Designing a nanobody against a bacterial dehydratase

The target is a beta-hydroxyacyl-ACP dehydratase from Acidobacteriota, an enzyme of fatty acid synthesis. The binder is a nanobody of 119 residues, and both chains are numbered sequentially, without an antibody numbering scheme.

Target sequence: MRFVLIDRFLELEPGRRAVARKVFRPEEEVFLDHFPGLPVVPGVLLTEAMGQTAGWLLAAGYGFARWPLLVMVEKAKFRRLVRPGEELVLSATVTQRGQEDFEARTVAEAAGERVADARLLFHVFDLPGDARLRESLAEWGRQTFASLRPEGGV

Starting nanobody: QVQLAETGGGLVQPGGARTLSCAASESISSFLSMGWYRQAPGKPRELVAEIYSLGTTRYGDSLKGRFTISRDNAANTVNLQMNNLAPEDTALYYCNAQLSRGFGFYNYWGQGTQVTVSS

In silico complex, binder last:
């Protein structure tokens, strides 16, 4: 499965807040086993989607030369089952807690109802590898982030 | 609308230095990035330098050692220090800003300032 778990950004406020949209597709292989006859979005994928909303914002703030990695999940709550096909609005409010450490308060909503929330901690790493690999990853990040931001209004 | 105003262009001798400045009509602390591009006659516009909201910089392939971008949030400006200028640096230099507003993502461009390296 592709591991970009947001479809597009709706709002970006650098260093502070991001809002993104996600719809999990019913044909994704995870739903064959989660659960047969009753497709339900796994709580860990909701957590990752909320985390990526913050993570892309932070990576963009560093020009994709440095990347945030999730280092702790705190107080994650899953308030109801979420089915594939539901439109999720994901929000993340970030706070810097150290030179390279960020907290994100994250929420997932469907139809105006909060369905999940968590407090996530990120540490910003220099990715391993030589300069050529890091530039390739930075270019991939720039292109991918651009694809998540439709130009002009939505 | 965001307005970007470039200053600092003009005629420079080879080996000389010049600082371009771009003043924004709004707080630049809320921008995703700001940068400088240039276009010489008969050539495509190319990246010169870009600065992202958390301070990381990116330069065009052949320019990194001679040009330095910096941001001053208090003055609401982005500056390009250009050193050891050569005739191939002659171009119209444009300020660019990328930002999110409401539900849209926008690029804004200045009018450009001409840098001409003579002789």
């Amino acid at each position: 499965m592709r591991f970009v778990l947001i479809d597009r950004f709706l709002e970006l406020e650098p260093g502070r807040r991001a809002v993104a949209r996600k719809v999990f597709r019913p044909e994704e292989e995870v739903f064959l086993d989660h659960f047969p006859g009753l497709p339900v979005v796994p709580g860990v994928l909701l957590t990752e989607a909320m985390g990526q909303t913050a993570g892309w914002l932070l990576a963009a703030g560093y020009g994709f030369a440095r990347w945030p990695l999730l280092v702790m999940v705190e107080k994650a709550k899953f308030r109801r089952l979420v089915r594939p096909g539901e439109e999720l609005v994901l929000s993340a409010t970030v706070t810097q807690r150290g030179q390279e450490d960020f907290e994100a308060r994250t929420v997932a909503e469907a139809a105006g109802e909060r369905v999940a929330d968590a407090r996530l901690l990120f540490h910003v790493f220099d990715l391993p590898g030589d300069a050529r690999l890091r530039e390739s990853l930075a270019e991939w990040g720039r292109q991918t982030f651009a694809s998540l931001r439709p130009e002009g209004g939505v | 609308q965001v307005q970007l105003a470039e200053t600092g262009g003009g005629l420079v001798q080879p080996g000389g230095a010049r600082t371009l400045s771009c003043a924004a009509s709004e707080s630049i602390s809320s921008f995703l990035s700001m940068g400088w591009y240039r276009q010489a006659p008969g050539k495509p516009r190319e990246l010169v330098a870009e600065i992202y909201s958390l301070g990381t910089t990116r330069y065009g392939d052949s320019l990194k050692g001679r040009f330095t971008i910096s941001r001053d949030n208090a003055a609401n400006t982005v500056n390009l220090q250009m050193n050891n200028l050569a005739p191939e640096d002659t171009a119209l230099y444009y300020c660019n800003a990328q930002l999110s507003r409401g539900f849209g993502f926008y690029n804004y461009w200045g009018q450009g300032t001409q840098v001409t390296v003579s002789s």

The target's site includes a strand and loop from Arg8 to Gly15, a helix end and loop around Tyr62, and the C-terminal region from Arg142 onward. The nanobody's CDR2 faces the Tyr62 region, while its CDR3 lies against the strand and the tail. Every structure and binding effect described here comes from computation, and none is measured. All replacements are in the nanobody, and each trial is made on the best design so far and compared with it.

What happens when the starting design receives Y52T, R58E and F103V? Predicted affinity is much lower, and the complex cannot be modelled reliably. Originally, binder Tyr52 rests on target Gly63, Phe103 on target Leu10, and Arg58 beside target Arg142. Glutamate would relieve that like-charge pairing, but two aromatic rings go with it, so the effects cannot be separated.

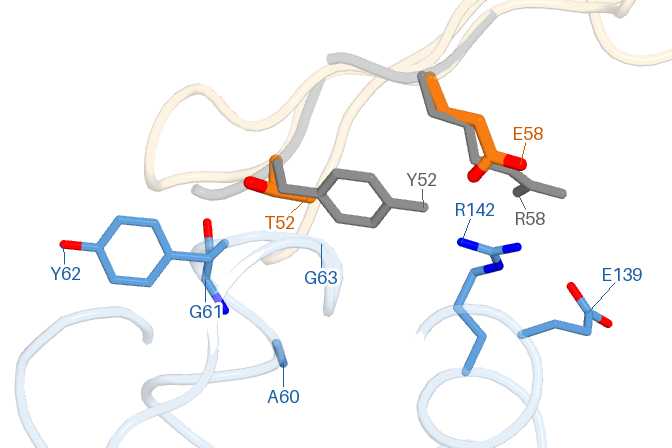
Y52T and R58E overlaid on the earlier pose near target Gly63 and Arg142, with old side chains gray, new ones orange and target residues blue. Only one of the repeated predictions is pictured each time, with dashes for its possible hydrogen bonds; the description keeps to bonds found in a majority of the models.

How do L32Q, Y52F, L54A and Y106M fare? They are predicted to diminish binding sharply, leaving the placement uncertain. Binder Leu32 normally covers target Leu12 and Pro14, Leu54 meets target Gly61 and Tyr62, and Tyr106 lies on target Gly152. Making one leucine polar and shortening the other may sacrifice hydrophobic contact.

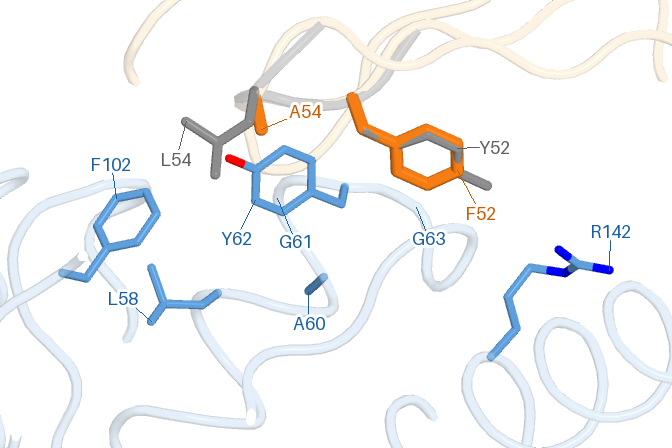
L54A and Y52F overlaid on the earlier pose near target Gly61, Tyr62 and Gly63.

What about F31V, R58Y, G102A and F105I? This variant scores far below the start, with no dependable binding geometry. Binder Phe31 and Gly102 only graze the target, whereas Phe105 bridges the target's strand and tail. Its replacement is one suspect among several.

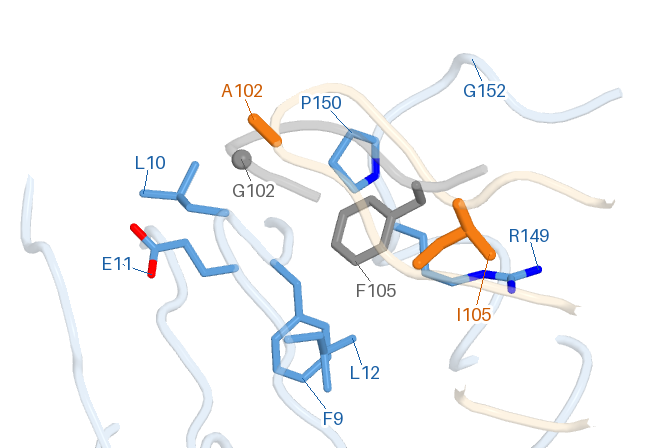
F105I and G102A near target Phe9, Leu10, Leu12 and Arg149.

What does S100A do alone? It is predicted to destabilize the complex severely, and no trustworthy arrangement emerges. Binder Ser100, in CDR3, hydrogen-bonds to the backbone of target Leu12. Alanine probably suffers because it gives up that bond without offering extra surface in exchange.

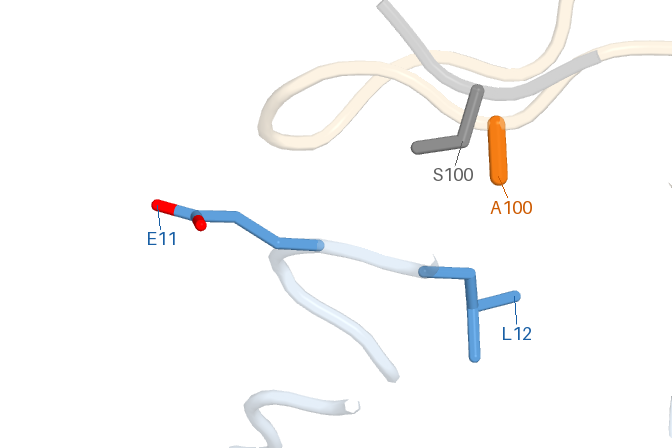
S100A overlaid on the earlier pose beside target Glu11 and Leu12.

And L54T? Predicted affinity is far lower, again without a reliable structure. Binder Leu54, in CDR2, nestles against target Gly61 and Tyr62 and shares a backbone hydrogen bond with Gly61. Threonine has the same backbone atoms, so its shorter, more polar, beta-branched side chain is the likely problem.

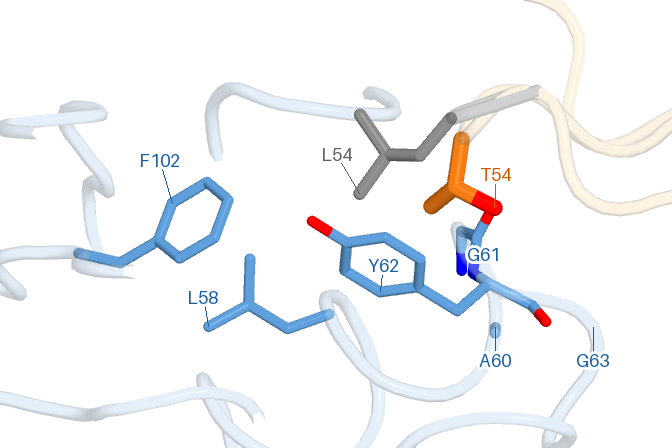
L54T overlaid on the earlier pose near target Leu58, Gly61 and Tyr62.

How does the combination L32M, Y52W, S53T and S100K perform? It is predicted to be very harmful, and the docking is uncertain. All the new side chains are larger, including those replacing binder Leu32 and Ser53 beside target Pro14. Crowding or the lost Ser100 hydrogen bond could contribute. The starting design remains the best so far.

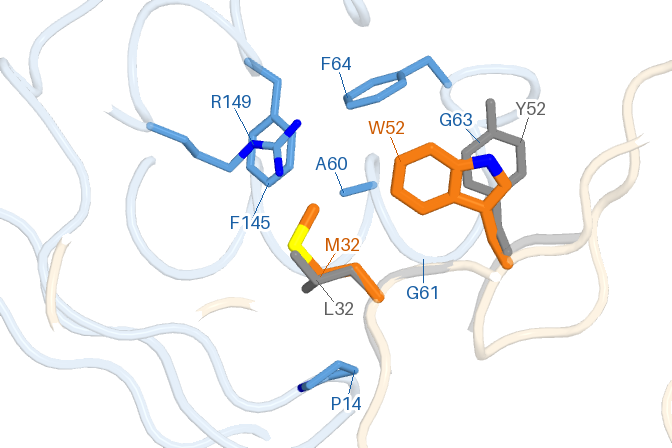
Y52W and L32M overlaid on the earlier pose near target Pro14, Gly63 and Arg149.

What follows from Y52F, L99Q, S100F and F103R? They are predicted to boost binding greatly, and all carry forward. Binder Phe100 trades serine's hydrogen bond for broad contact with target Phe9 through Leu12 and Arg149. Binder Phe105 gives up target Phe9 and Leu12 but gains a backbone hydrogen bond to Pro150, while binder Ser53 loosens from target Pro14.

Among the other new residues, Phe52 touches target Tyr62 as well as Gly63, Arg103 keeps the contact with target Leu10, and Gln99 has no steady partner. The ring at position 100 is a plausible source of the gain, though this trial does not isolate it.

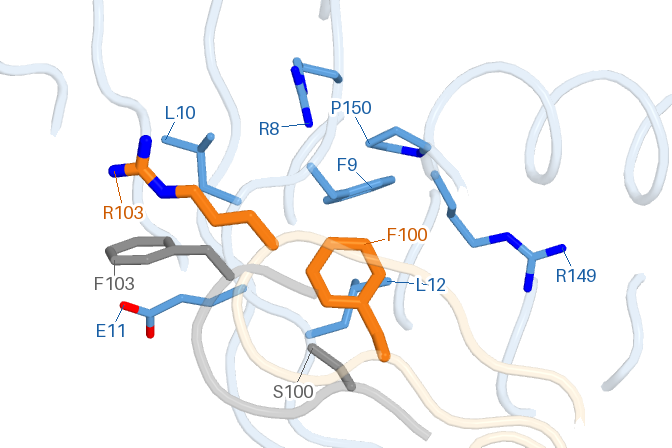
S100F and F103R beside target Phe9 through Leu12 and Arg149.

What comes of adding L32W, L54Y and Y106N? The result scores far below the best design so far and cannot be placed reliably. Bulky rings replace the binder leucines at target Pro14 and Tyr62. Meanwhile the binder loses Tyr106, which lies along the target's tail and hydrogen-bonds to the Gly153 backbone. Either crowding or lost contact could matter.

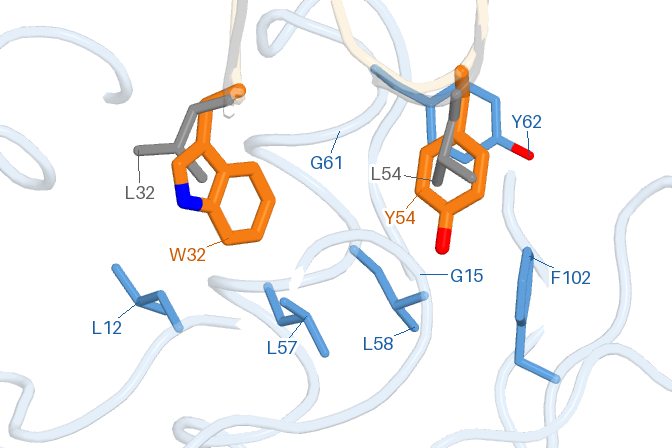
L54Y and L32W near target Leu12, Gly61 and Tyr62.

What is the effect of G102I? Predicted affinity is lower. Glycine and isoleucine at this CDR3 position both just brush target Leu10, so the contacts do not explain the drop. The loop may need glycine's flexibility.

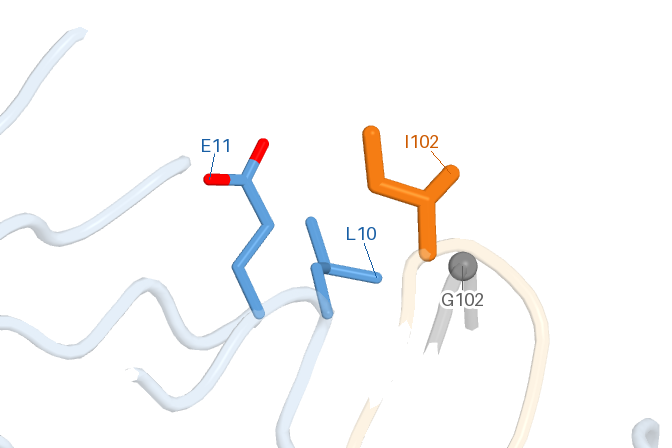
G102I near target Leu10 and Glu11.

What about G104R, in the same loop? It is predicted to stabilize the complex and is kept. Where glycine only skims target Pro150, Glu151 and Gly152, arginine lies firmly along them, and binder Phe105 also gains contact with Glu151. The long side chain probably helps by covering the tail. Its charge may suit Glu151 too, although no salt bridge is identified.

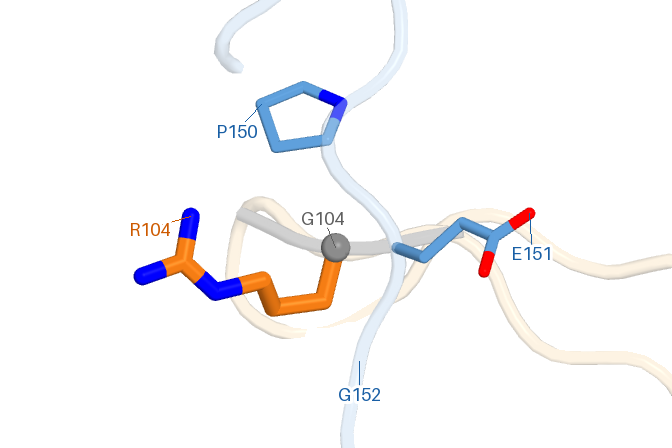
G104R beside target Pro150, Glu151 and Gly152.

How do I28L, R58K, F100L and R104G fare together? They are predicted to diminish binding greatly, with no credible placement. Binder Ile28 has no lasting target contact, and lysine preserves the charge at position 58. Shrinking binder Phe100 and Arg104, which cover the target's strand and tail, seems the likelier cause.

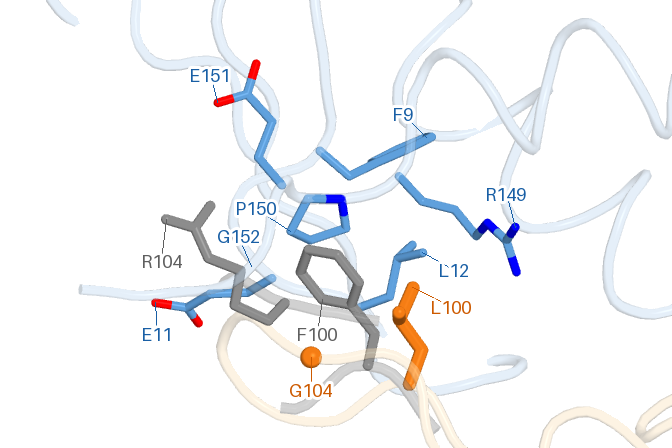
F100L and R104G near target Leu12 and Arg149 through Gly152.

What does F31H do in CDR1? It is predicted to be harmful. Either ring only grazes target Pro14, but binder Leu32 loses contact with target Leu12, and binder Arg104 with target Pro150. Phenylalanine may therefore act indirectly, by supporting the surrounding loops.

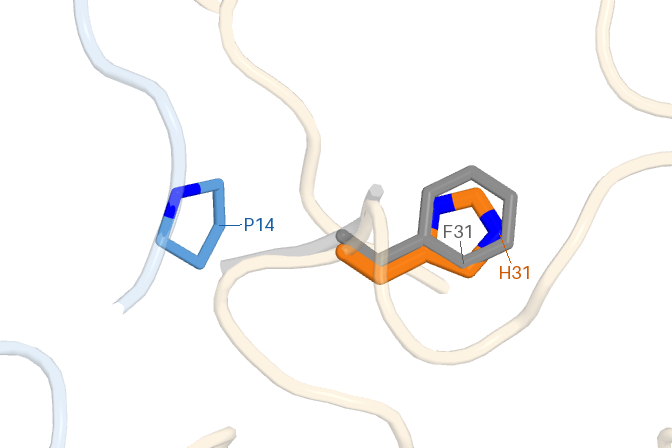
F31H near target Pro14.

What happens with F52T, S53P and R103F? Predicted affinity is much lower, and the geometry is doubtful. Threonine removes the binder's ring from target Tyr62 and Gly63, proline may distort CDR2, and position 103, by target Leu10, reverts to its starting residue. Both variants with Thr52 fare poorly, but each carries other replacements.

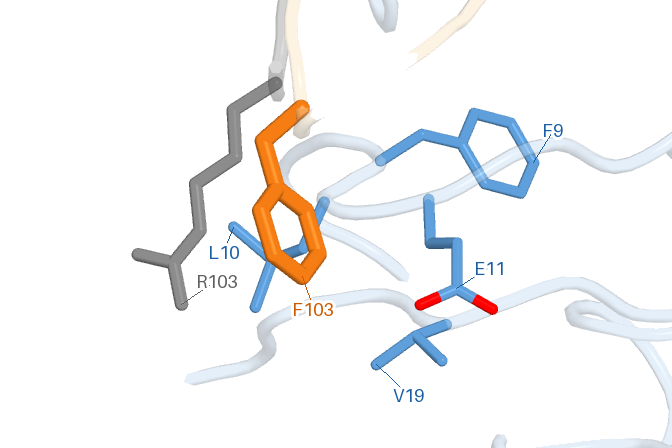
R103F overlaid on the earlier pose near target Phe9, Leu10 and Glu11.

How does R101K compare? It is predicted to be harmless, with no clear gain, and is not adopted here. Neither side chain holds a steady target contact from this CDR3 position, and the charge is unchanged.

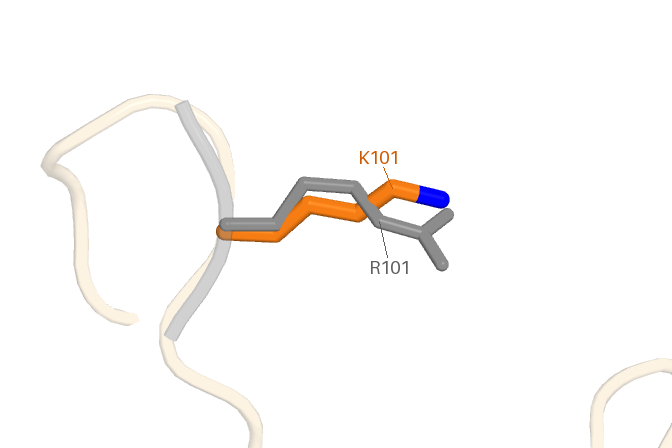
R101K, with no target residue close enough to be drawn.

What results from F52Y, T56Q, F100L and R104G? The variant scores far below the best design so far. Binder Leu100 keeps target Leu12 and reaches Phe145, but loses Phe9 through Glu11 and Arg149, while binder Gly104 hardly meets the tail. Binder Arg103 leaves target Leu10, and Phe105 loses target Glu151 and its hydrogen bond to Pro150.

In CDR2, Tyr52 keeps the existing contacts, and Gln56 reaches target Ala65 but drops threonine's hydrogen bond to the target's Tyr62 backbone. The wider losses in CDR3 again suggest that Phe100 and Arg104 matter.

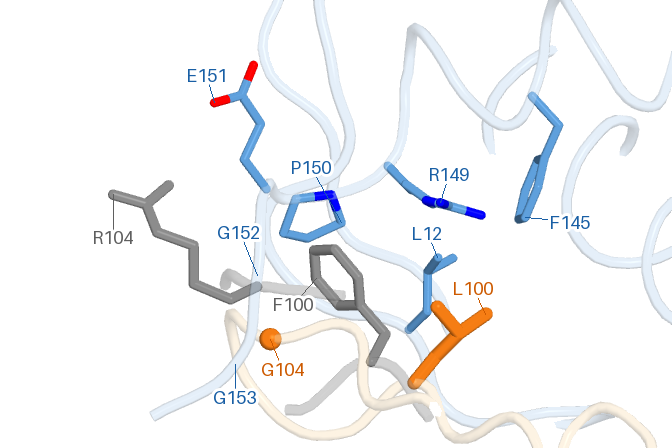
F100L and R104G near target Leu12, Phe145 and Arg149 through Gly153.

What do T56E, R101K and F105T bring? They are predicted to be helpful, and all are kept. Binder Thr105 retains the backbone hydrogen bonds to target Pro150 and Gly152 and adds hydrogen bonds to both the side chain and backbone of Arg149, which binder Leu32 now touches too. Binder Glu56 exchanges the hydrogen bond to target Tyr62 for contact with Ala65, while still touching Tyr62. Lys101 remains without a partner and made no difference alone, so the gain probably comes from one or both of the others.

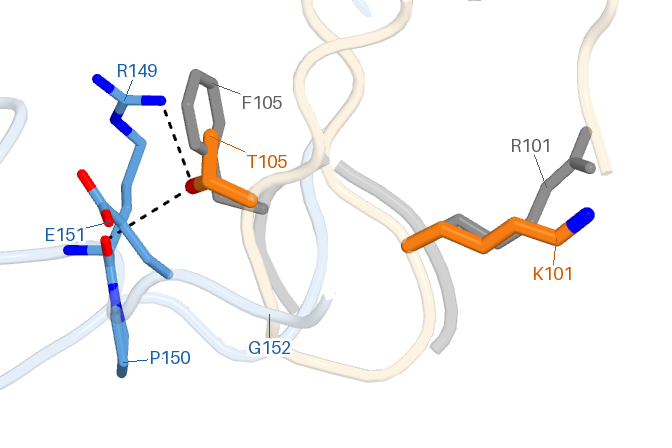
F105T and R101K, shown with target Arg149 through Gly152.

What does F52Y do by itself? Predicted affinity is about the same, so phenylalanine stays. Both rings lie against target Gly61, Tyr62 and Gly63, suggesting that the hydroxyl adds little. Binder Arg58 loses contact with target Arg142 without evident effect.

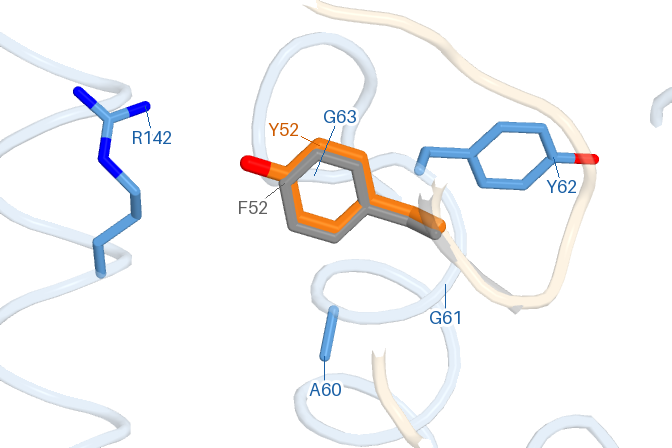
F52Y beside target Gly61, Tyr62 and Gly63.

The best design overall carries Y52F, T56E, L99Q, S100F, R101K, F103R, G104R and F105T. Its predicted affinity is much higher than that of the start, and its interface is modelled with confidence.

Final nanobody: QVQLAETGGGLVQPGGARTLSCAASESISSFLSMGWYRQAPGKPRELVAEIFSLGETRYGDSLKGRFTISRDNAANTVNLQMNNLAPEDTALYYCNAQQFKGRRTYNYWGQGTQVTVSS

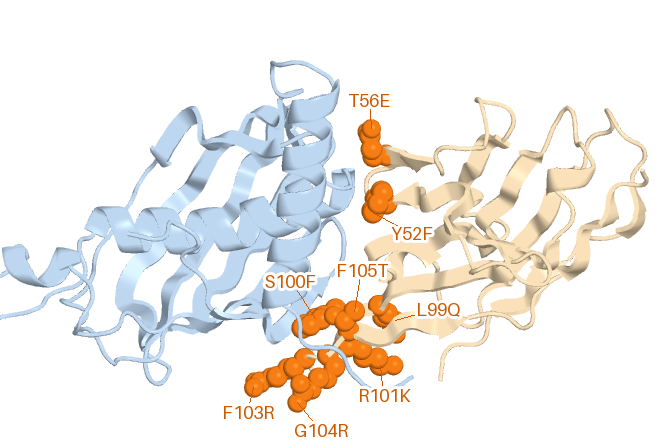
The whole final complex, with the target pale blue, the binder pale orange and side chains that differ from the start as orange spheres.

For this target, the predictions favor a CDR3 that covers both strand and tail. That means a broad aromatic ring at binder position 100, against target Phe9 through Leu12, and a long arginine at 104, along target Pro150 through Gly152. A small hydrogen-bonding threonine at binder position 105 appears to suit target Arg149, although it was tested only in combination. Around target Gly61 through Gly63, the predictions favor leucine at binder position 54 and either phenylalanine or tyrosine at 52.

They argue against alanine at binder position 100, threonine at 54, isoleucine at 102 and histidine at 31, and against shrinking 100 and 104 together. Binder Phe31 and Gly102 appear worth preserving despite their faint contacts, whereas position 101 accepts either arginine or lysine.